A phenylalanine on a helix of the target, a bacterial UspA domain-containing protein, offers a binder a broad aromatic face to lean on. Methionine, leucine and valine extend this nonpolar patch, glutamates line its edge, and loops lie beyond.

Target sequence: MATLLYPTRGGDTTYRNQDRACDLAKELGADILLLYVGNVHFLDHIAGPVHVEVLQKELDEMAEFLLAVAEERVQKSGVKAKRLIKHGGFREALKETIQEFGVSAVVLGRPAHDTALTTIEYISNIAKSIPAELNIESFVVHEGQIVEHYQPSTTENTE

The starting design, a 70-residue minibinder with three helices: MEKEELKELFRRYRKRGITAKEFRRLLRRYMKYILERSAEEALKNGYFASEEEKEKFIEEMLEYFDDEMQ

The predicted pose of the binder on its target:
Amino acid sequence: MATLLYPTRGGDTTYRNQDRACDLAKELGADILLLYVGNVHFLDHIAGPVHVEVLQKELDEMAEFLLAVAEERVQKSGVKAKRLIKHGGFREALKETIQEFGVSAVVLGRPAHDTALTTIEYISNIAKSIPAELNIESFVVHEGQIVEHYQPSTTENTE
Amino acid sequence: MEKEELKELFRRYRKRGITAKEFRRLLRRYMKYILERSAEEALKNGYFASEEEKEKFIEEMLEYFDDEMQ
Repeated sequence: MATLLYPTRGGDTTYRNQDRACDLAKELGADILLLYVGNVHFLDHIAGPVHVEVLQKELDEMAEFLLAVAEERVQKSGVKAKRLIKHGGFREALKETIQEFGVSAVVLGRPAHDTALTTIEYISNIAKSIPAELNIESFVVHEGQIVEHYQPSTTENTE
Repeated sequence: MEKEELKELFRRYRKRGITAKEFRRLLRRYMKYILERSAEEALKNGYFASEEEKEKFIEEMLEYFDDEMQ
């Protein structure tokens, strides 16, 4: 059974994109691996006294809850799901997960638009790099629609 | 607000349908709860000179969280 990776944050906007990922998983004969990357970015502004470990533990508990809610929705759609939490940088967590779990496709949600150019470009650049670096296909979804799709080379140059 | 109470509120919204705006609001409340607990520990350990300094820190971190969730 193939594995489709879907990083998720929950919510109605996220669920539109998650539902599209479920449609893709059905088309590809894949299970879904739901990934939450623990974002400690705001800790870059902390000068030492807040225990990162305590915040990380609390964020992990929230992430487990959010993933369980997301998993229930995926399972109601008829797709088998698993949950995973990673910490640190988003791009690094994706790469580790793809390699560790033998992921065959990744679906990325386009972020909200307040800083859209930078954020859109970041997700697009990640999606473009994945086939070349990891030899799997990638999709970008926005408002439940596939807006970008990148495939690995179909030649023998990577296996 | 107790951690389990927040989780139950999320479960209730899941069942009734929740908008992205409502989801972000609940997530922010949970992040505020976590941050307040961690900052209170930091106050006890002498990092903040005052309750006011602690609260300014919490507000700054929540602003950063808000930017991340946009």

All structures and effects on binding described here come from computational prediction, not from laboratory measurement.

At the start, the binder's first helix covers target Phe65, its second lies along Leu55, Leu59, Met62 and Leu66, and its third meets Phe42, His45 and Ile46. Each step alters the baseline, the best design so far. Changed residues always belong to the binder, and the residues they touch to the target.

The first step changes phenylalanine 23 to leucine in the second helix, where the ring rests against target Gly10, Gly11 and Leu66. In silico, affinity improves, and the variant becomes the baseline. The binder shifts: Leu23 meets target Tyr15 and Val69, Leu27 takes up Leu66, and Arg24 forms a salt bridge with Asp12. The smaller side chain may let the helix settle better, despite lost contacts with target Pro49.

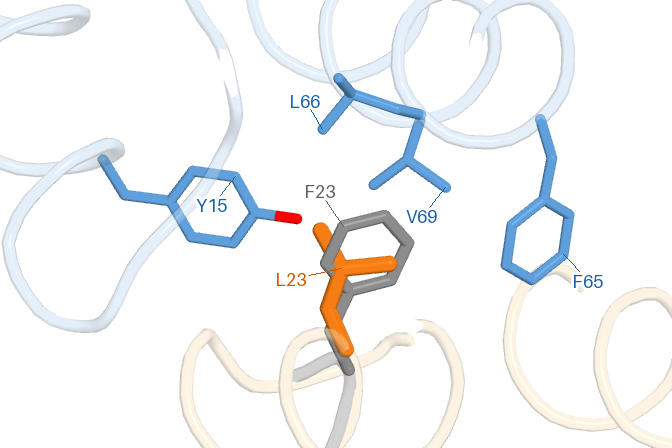
Phenylalanine 23 (gray) to leucine (orange) among target Tyr15, Phe65, Leu66 and Val69 (blue), with the old binder laid onto the new pose. Each close-up shows one of several predicted models, with close polar atoms joined by dashes; only those that persist from model to model count as bonds in the text.

Next come phenylalanine 10 to tyrosine, tyrosine 33 to tryptophan and serine 38 to alanine. Phe10 touches target Phe65 and Val69, Tyr33 grazes Glu58, and Ser38 meets Leu55. The thing to know is that this trio strengthens the predicted interaction, so it stays. Tyr10 adds a hydrogen bond to the target's Phe65 backbone, Trp33 lies more fully against Glu58, and Ala38 retains Leu55. The hydroxyl or the larger ring could be responsible, but neither is tested alone.

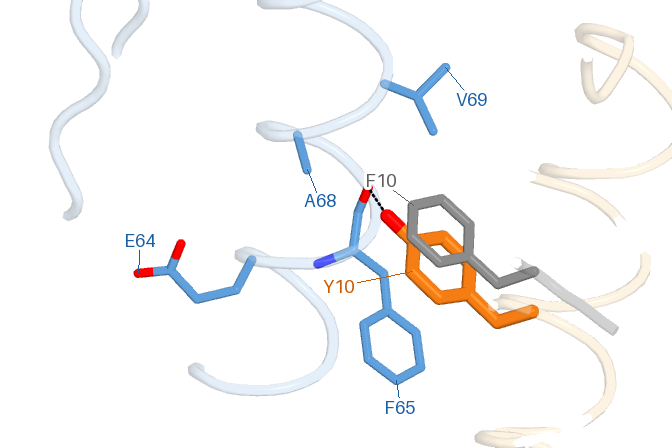
Phenylalanine 10 to tyrosine, with target Glu64, Phe65, Ala68 and Val69.

Tyrosine 30 to phenylalanine is paired with tyrosine 64 to isoleucine. Tyr30 hydrogen-bonds to target Glu58 and Glu61 while covering Glu61, Met62 and Phe65; Tyr64 touches Ala116. The modelled complex is likely tighter, and both changes carry forward. Phe30 keeps the packing without the hydrogen bonds, Ile64 meets target Leu117, and binder Asp67 gains a hydrogen bond to His113. The hydroxyl at position 30 appears dispensable.

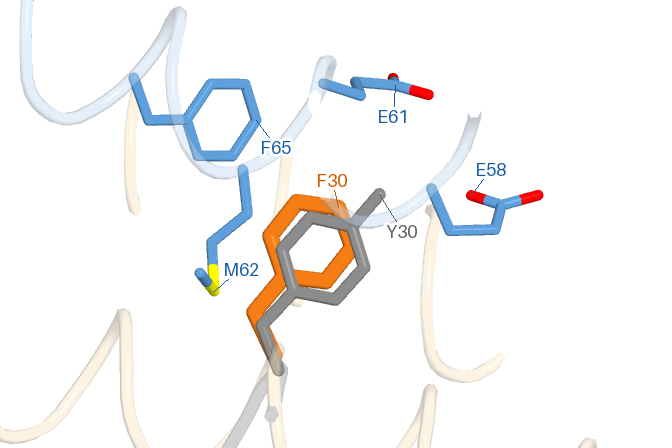
Tyrosine 30 to phenylalanine, with target Glu58, Glu61, Met62 and Phe65.

In a binder loop, tyrosine 47 to histidine replaces a ring leaning on target Pro49. The change is computed to be affinity-neutral, and the baseline stands. His47 touches target Gly48 and Pro49 and hydrogen-bonds to the Ala47 backbone, a bond that may only replace one with water.

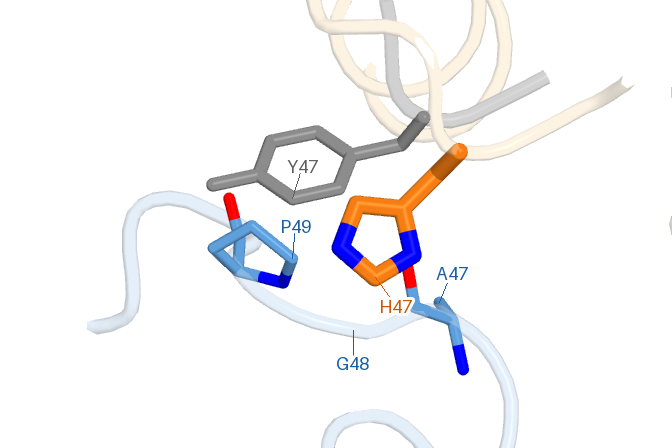
Tyrosine 47 to histidine, beside target Ala47, Gly48 and Pro49.

Phenylalanine 30 to valine shortens the side chain spanning target Glu61, Met62 and Phe65. According to the structural model, binding decreases, so Phe30 stays. Val30 reaches only Met62. Other binder residues move onto target Phe65, but Tyr10 loses its hydrogen bond there. Valine is probably too short to fill the ring's space.

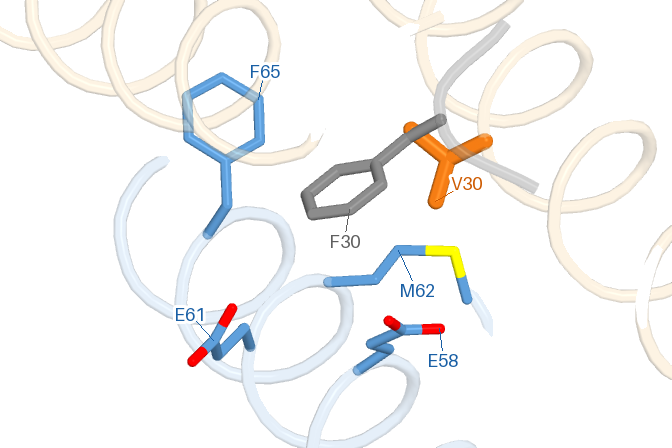
Phenylalanine 30 to valine, with target Glu58, Glu61, Met62 and Phe65.

The next step combines lysine 3 to leucine, alanine 20 to glycine, phenylalanine 30 to tyrosine and isoleucine 34 to phenylalanine. Lys3 forms salt bridges with target Glu58 and Glu61, Ala20 touches Tyr15, Phe30 covers Glu61, Met62 and Phe65, and Ile34 meets Glu58 and Leu59. Predicted affinity falls sharply, and the set is dropped. No reliable placement of the binder emerges, so lost charge pairing, a glycine-loosened helix and crowding at position 34 remain guesses.

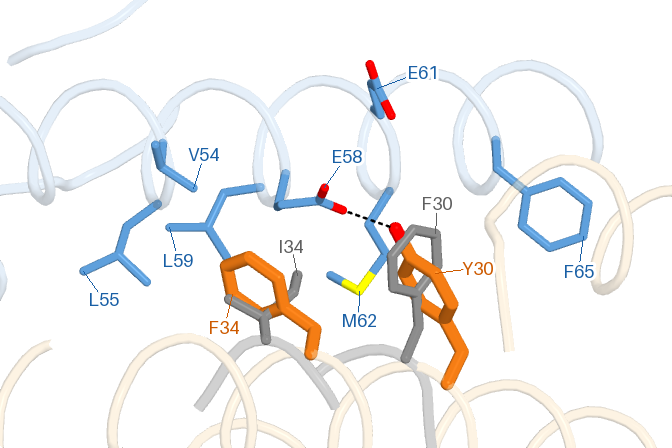
Isoleucine 34 to phenylalanine and phenylalanine 30 to tyrosine, with target residues including Glu58, Leu59, Met62 and Phe65.

Methionine 61 to glutamine alters a third-helix contact with target Phe42. In silico, affinity is on par with the baseline, which keeps methionine. Gln61 also rests on Phe42, suggesting that a polar chain of similar length serves equally well.

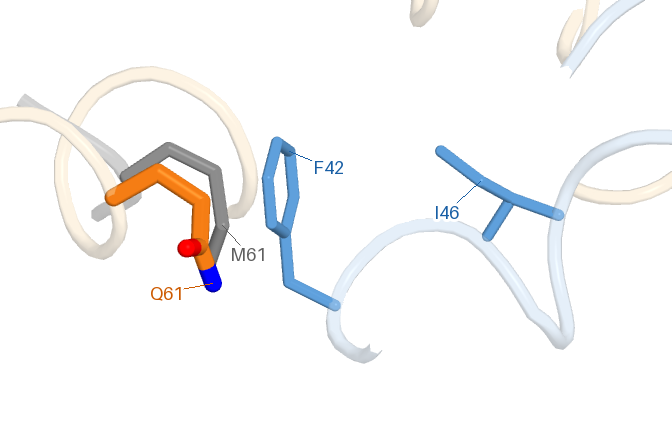
Methionine 61 to glutamine, near target Phe42 and Ile46.

Leucine 27 to histidine comes with glutamine 70 to leucine. Leu27 sits on target Leu66, while the terminal Gln70 touches Pro111 and hydrogen-bonds to the backbone of Ala112 and His113. The pair greatly weakens the predicted interaction and is discarded. The pose shifts, with His27 among target Arg9, Tyr36, Met62 and Leu66, hydrogen-bonded to Tyr36, and Leu70 against Arg9 and Phe90. A polar ring on the nonpolar patch and the loss of the terminal hydrogen bonds could both contribute.

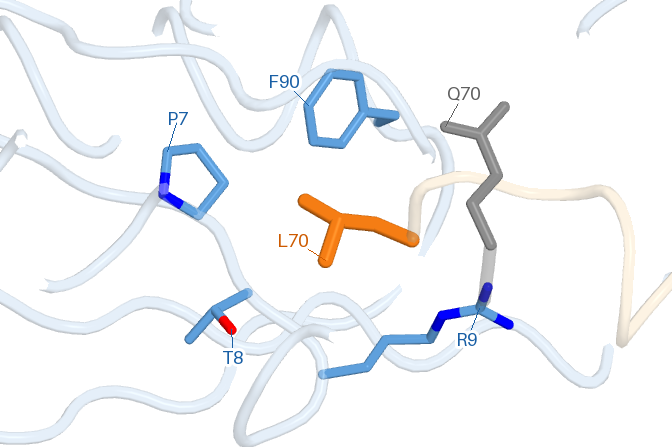
Glutamine 70 to leucine, with target Pro7, Thr8, Arg9 and Phe90 and the old binder laid onto the new pose.

Glutamine 70 to lysine changes only that contact with the target loop from Pro111 to His113. The modelled complex is likely much looser, so glutamine remains. Lys70 touches His113 without the backbone hydrogen bonds, and binder Tyr10 and Arg14 lose a hydrogen bond and the Val69 contact, respectively. Glutamine's amide, able to donate and accept hydrogen bonds, probably suits this loop as neither lysine nor leucine can.

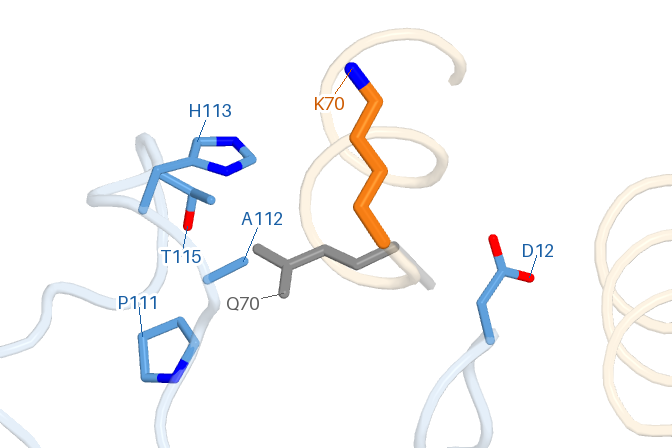
Glutamine 70 to lysine, with target Asp12, Pro111, Ala112, His113 and Thr115.

Tyrosine 47 to lysine and methionine 61 to glutamine replace residues touching target Pro49 and Phe42, respectively. The prediction is affinity-neutral, and neither is adopted here. Lys47 lies against target Ile46 and Gln61 retains Phe42, so both positions seem tolerant, although binder Asp67 and Glu68 lose hydrogen bonds.

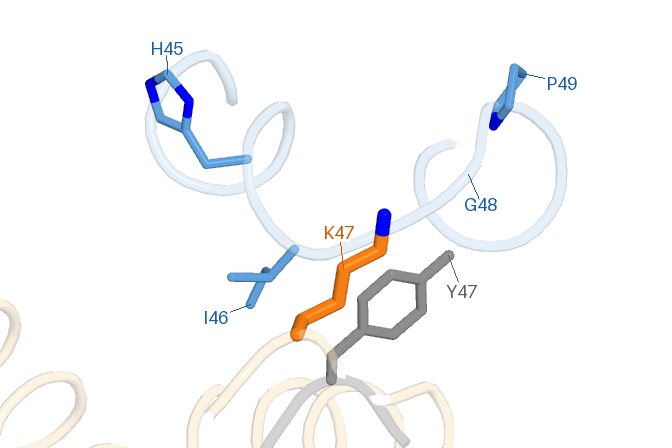
Tyrosine 47 to lysine, beside target His45, Ile46, Gly48 and Pro49.

Tyrosine 10 to phenylalanine, lysine 21 to glutamate and phenylalanine 30 to tryptophan follow. Tyr10 holds target Phe65 and Val69, Lys21 brushes Asp12, and Phe30 spans Glu61, Met62 and Phe65. According to the model, binding decreases greatly, and the baseline holds. Phe10 loses the hydrogen bond and Val69, Glu21 has no lasting partner, and Trp30 keeps the old ring's neighbours. Binder Lys7 and Arg14 also lose packing, suggesting a dislodged first helix, though no single change can be blamed.

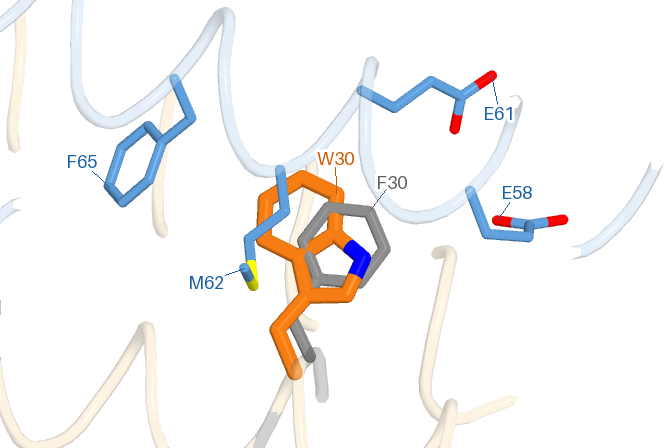
Phenylalanine 30 to tryptophan, with target Glu58, Glu61, Met62 and Phe65.

Methionine 61 to isoleucine accompanies methionine 69 to lysine. Met61 touches target Phe42; Met69 lies over Gly10 and Gly11 and shares a backbone hydrogen bond with Asp12. Expected affinity falls steeply, and both are rejected. The model gives no dependable arrangement to explain this. A charge against the glycine loop may be costly, as may a branched residue within the helix.

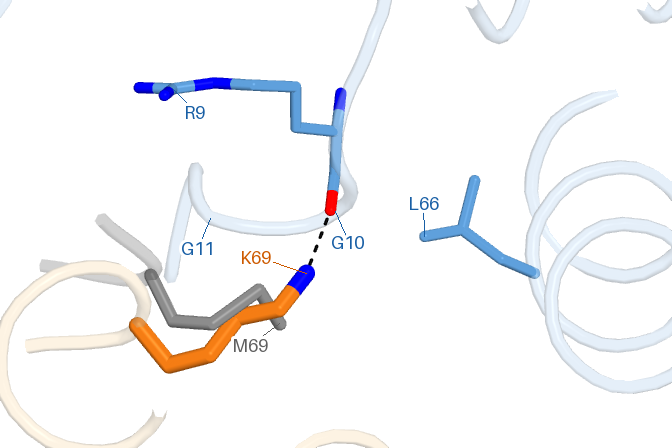
Methionine 69 to lysine, with target Arg9, Gly10, Gly11 and Leu66.

Alanine 38 to glutamine enlarges a residue near target Leu55 that has no consistent contact in this baseline. In silico, affinity declines markedly, so alanine stays. Gln38 reaches target Val50, while binder Arg14 loses Val69. These contacts hardly explain so large a drop; perhaps the helices need a small residue here to sit close.

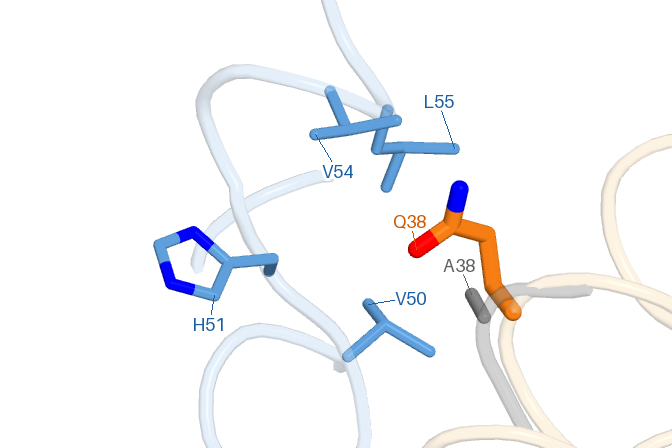
Alanine 38 to glutamine, with target Val50, His51, Val54 and Leu55.

Lysine 7 to valine changes a first-helix residue lying on target Phe65. The thing to know is that it strengthens the predicted interaction and enters the baseline. Val7 touches the same ring, so the contacts alone give no reason. A compact nonpolar group may cover it at less cost than a flexible, charged chain.

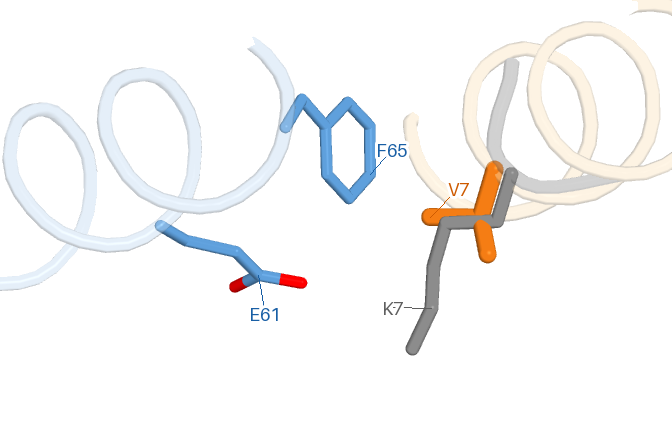
Lysine 7 to valine, beside target Glu61 and Phe65.

Leucine 6 to isoleucine, arginine 24 to lysine, leucine 26 to valine and methionine 61 to glutamine arrive together. Leu6 has no regular partner, Arg24 pairs with target Asp12, Leu26 touches Phe65, and Met61 now only skims Phe42 and His45. The computed complex is likely tighter, and all are kept. Ile6 stays off the interface, Lys24 preserves the salt bridge, Val26 retains Phe65, and Gln61 meets Phe42. The binder's Leu27 and its own Phe65 gain contact with target Met62, so the benefit may lie in collective repacking.

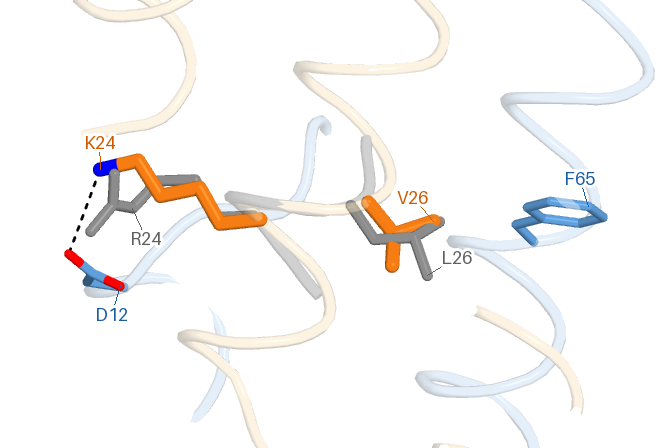
Arginine 24 to lysine and leucine 26 to valine, with target Asp12 and Phe65.

Next are arginine 37 to leucine, glutamate 41 to isoleucine and phenylalanine 48 to leucine. Arg37 forms a salt bridge with target Glu58, Glu41 grazes Pro49, and Phe48 rests on Ile46. The set is predicted to be affinity-neutral and is left behind. Leu37 finds target Leu55 and Ile41 finds His51, while Leu48 loses touch and binder Lys24 and Met69 release Asp12. New packing may offset the lost polar bonds.

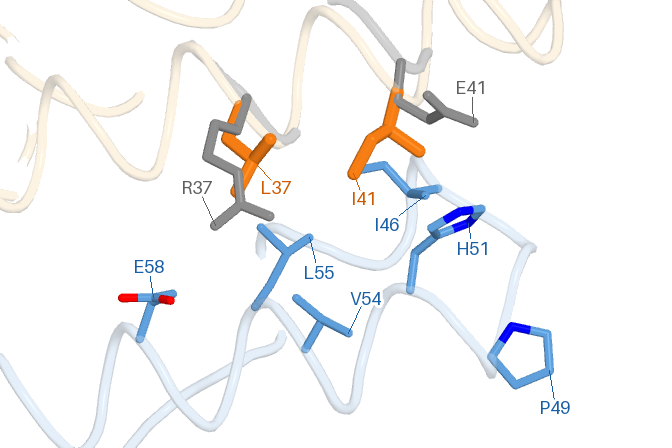
Glutamate 41 to isoleucine and arginine 37 to leucine, with target residues including Pro49, His51, Leu55 and Glu58.

Alanine 42 to glycine joins tyrosine 47 to lysine. Both old residues touch target Ile46, and Tyr47 also meets Gly48. According to the model, binding is unaffected, and the baseline remains. Gly42 loses its contact while Lys47 keeps Ile46, suggesting that this edge tolerates thinner packing.

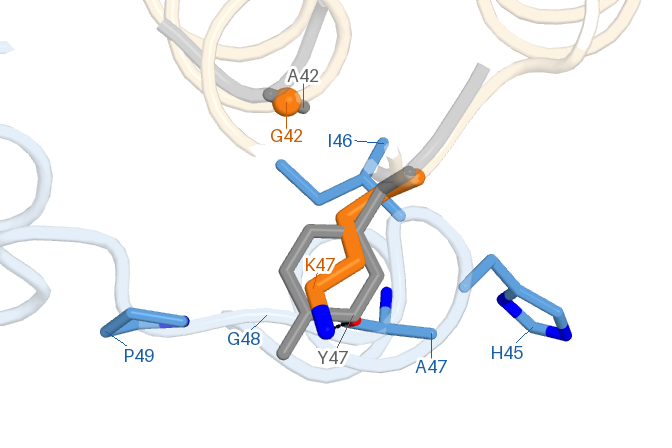
Tyrosine 47 to lysine and alanine 42 to glycine, along target His45 through Pro49.

Glutamate 41 to isoleucine is then combined with tyrosine 47 to lysine, replacing a glancing contact with target Pro49 and packing against Ile46 and Gly48. Predicted affinity stays level, and neither is kept. Ile41 reaches target His51, while Lys47 only brushes His45 and Ile46, plausibly an even trade.

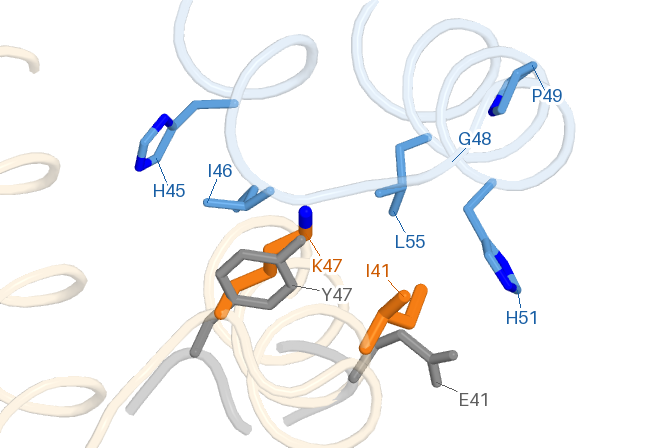
Tyrosine 47 to lysine and glutamate 41 to isoleucine, with target residues including His45, Ile46, Pro49 and His51.

The best design carries Ile6, Val7, Tyr10, Leu23, Lys24, Val26, Phe30, Trp33, Ala38, Gln61 and Ile64. It is predicted to bind far better than the start, with a confidently modelled interface.

Final sequence: MEKEEIVELYRRYRKRGITAKELKRVLRRFMKWILERAAEEALKNGYFASEEEKEKFIEEQLEIFDDEMQ

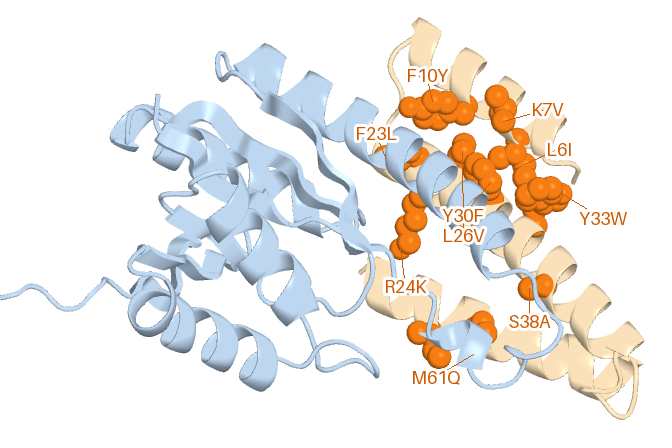
The final complex, with the target pale blue, the binder pale orange and side chains that differ from the start as orange spheres.

The predictions favor nonpolar cover over target Met62, Phe65, Leu66 and Val69. On the binder, that means valine over lysine at 7, leucine over phenylalanine at 23 and phenylalanine over valine at 30, each supported by an isolated change. Tyr10, with its backbone hydrogen bond, and Leu27 fit the picture, though their evidence comes from combined changes. Around this patch, binder Lys3, Arg14, Lys24 and Arg37 pair with acidic target residues, but none is shown to be essential.

At the binder's tail, the predictions favor the Gln70 amide against the backbone of target Ala112 and His113 and, less certainly, Met69 over Gly10 and Gly11. They argue against lysine at 70, a short side chain at 30 and a long one such as glutamine at 38, and tentatively against histidine at 27 or a charge at 69. Binder positions 41, 42 and 47 tolerate the replacements tried, and 61 accepts methionine or glutamine, leaving room for variation with little expected effect on affinity.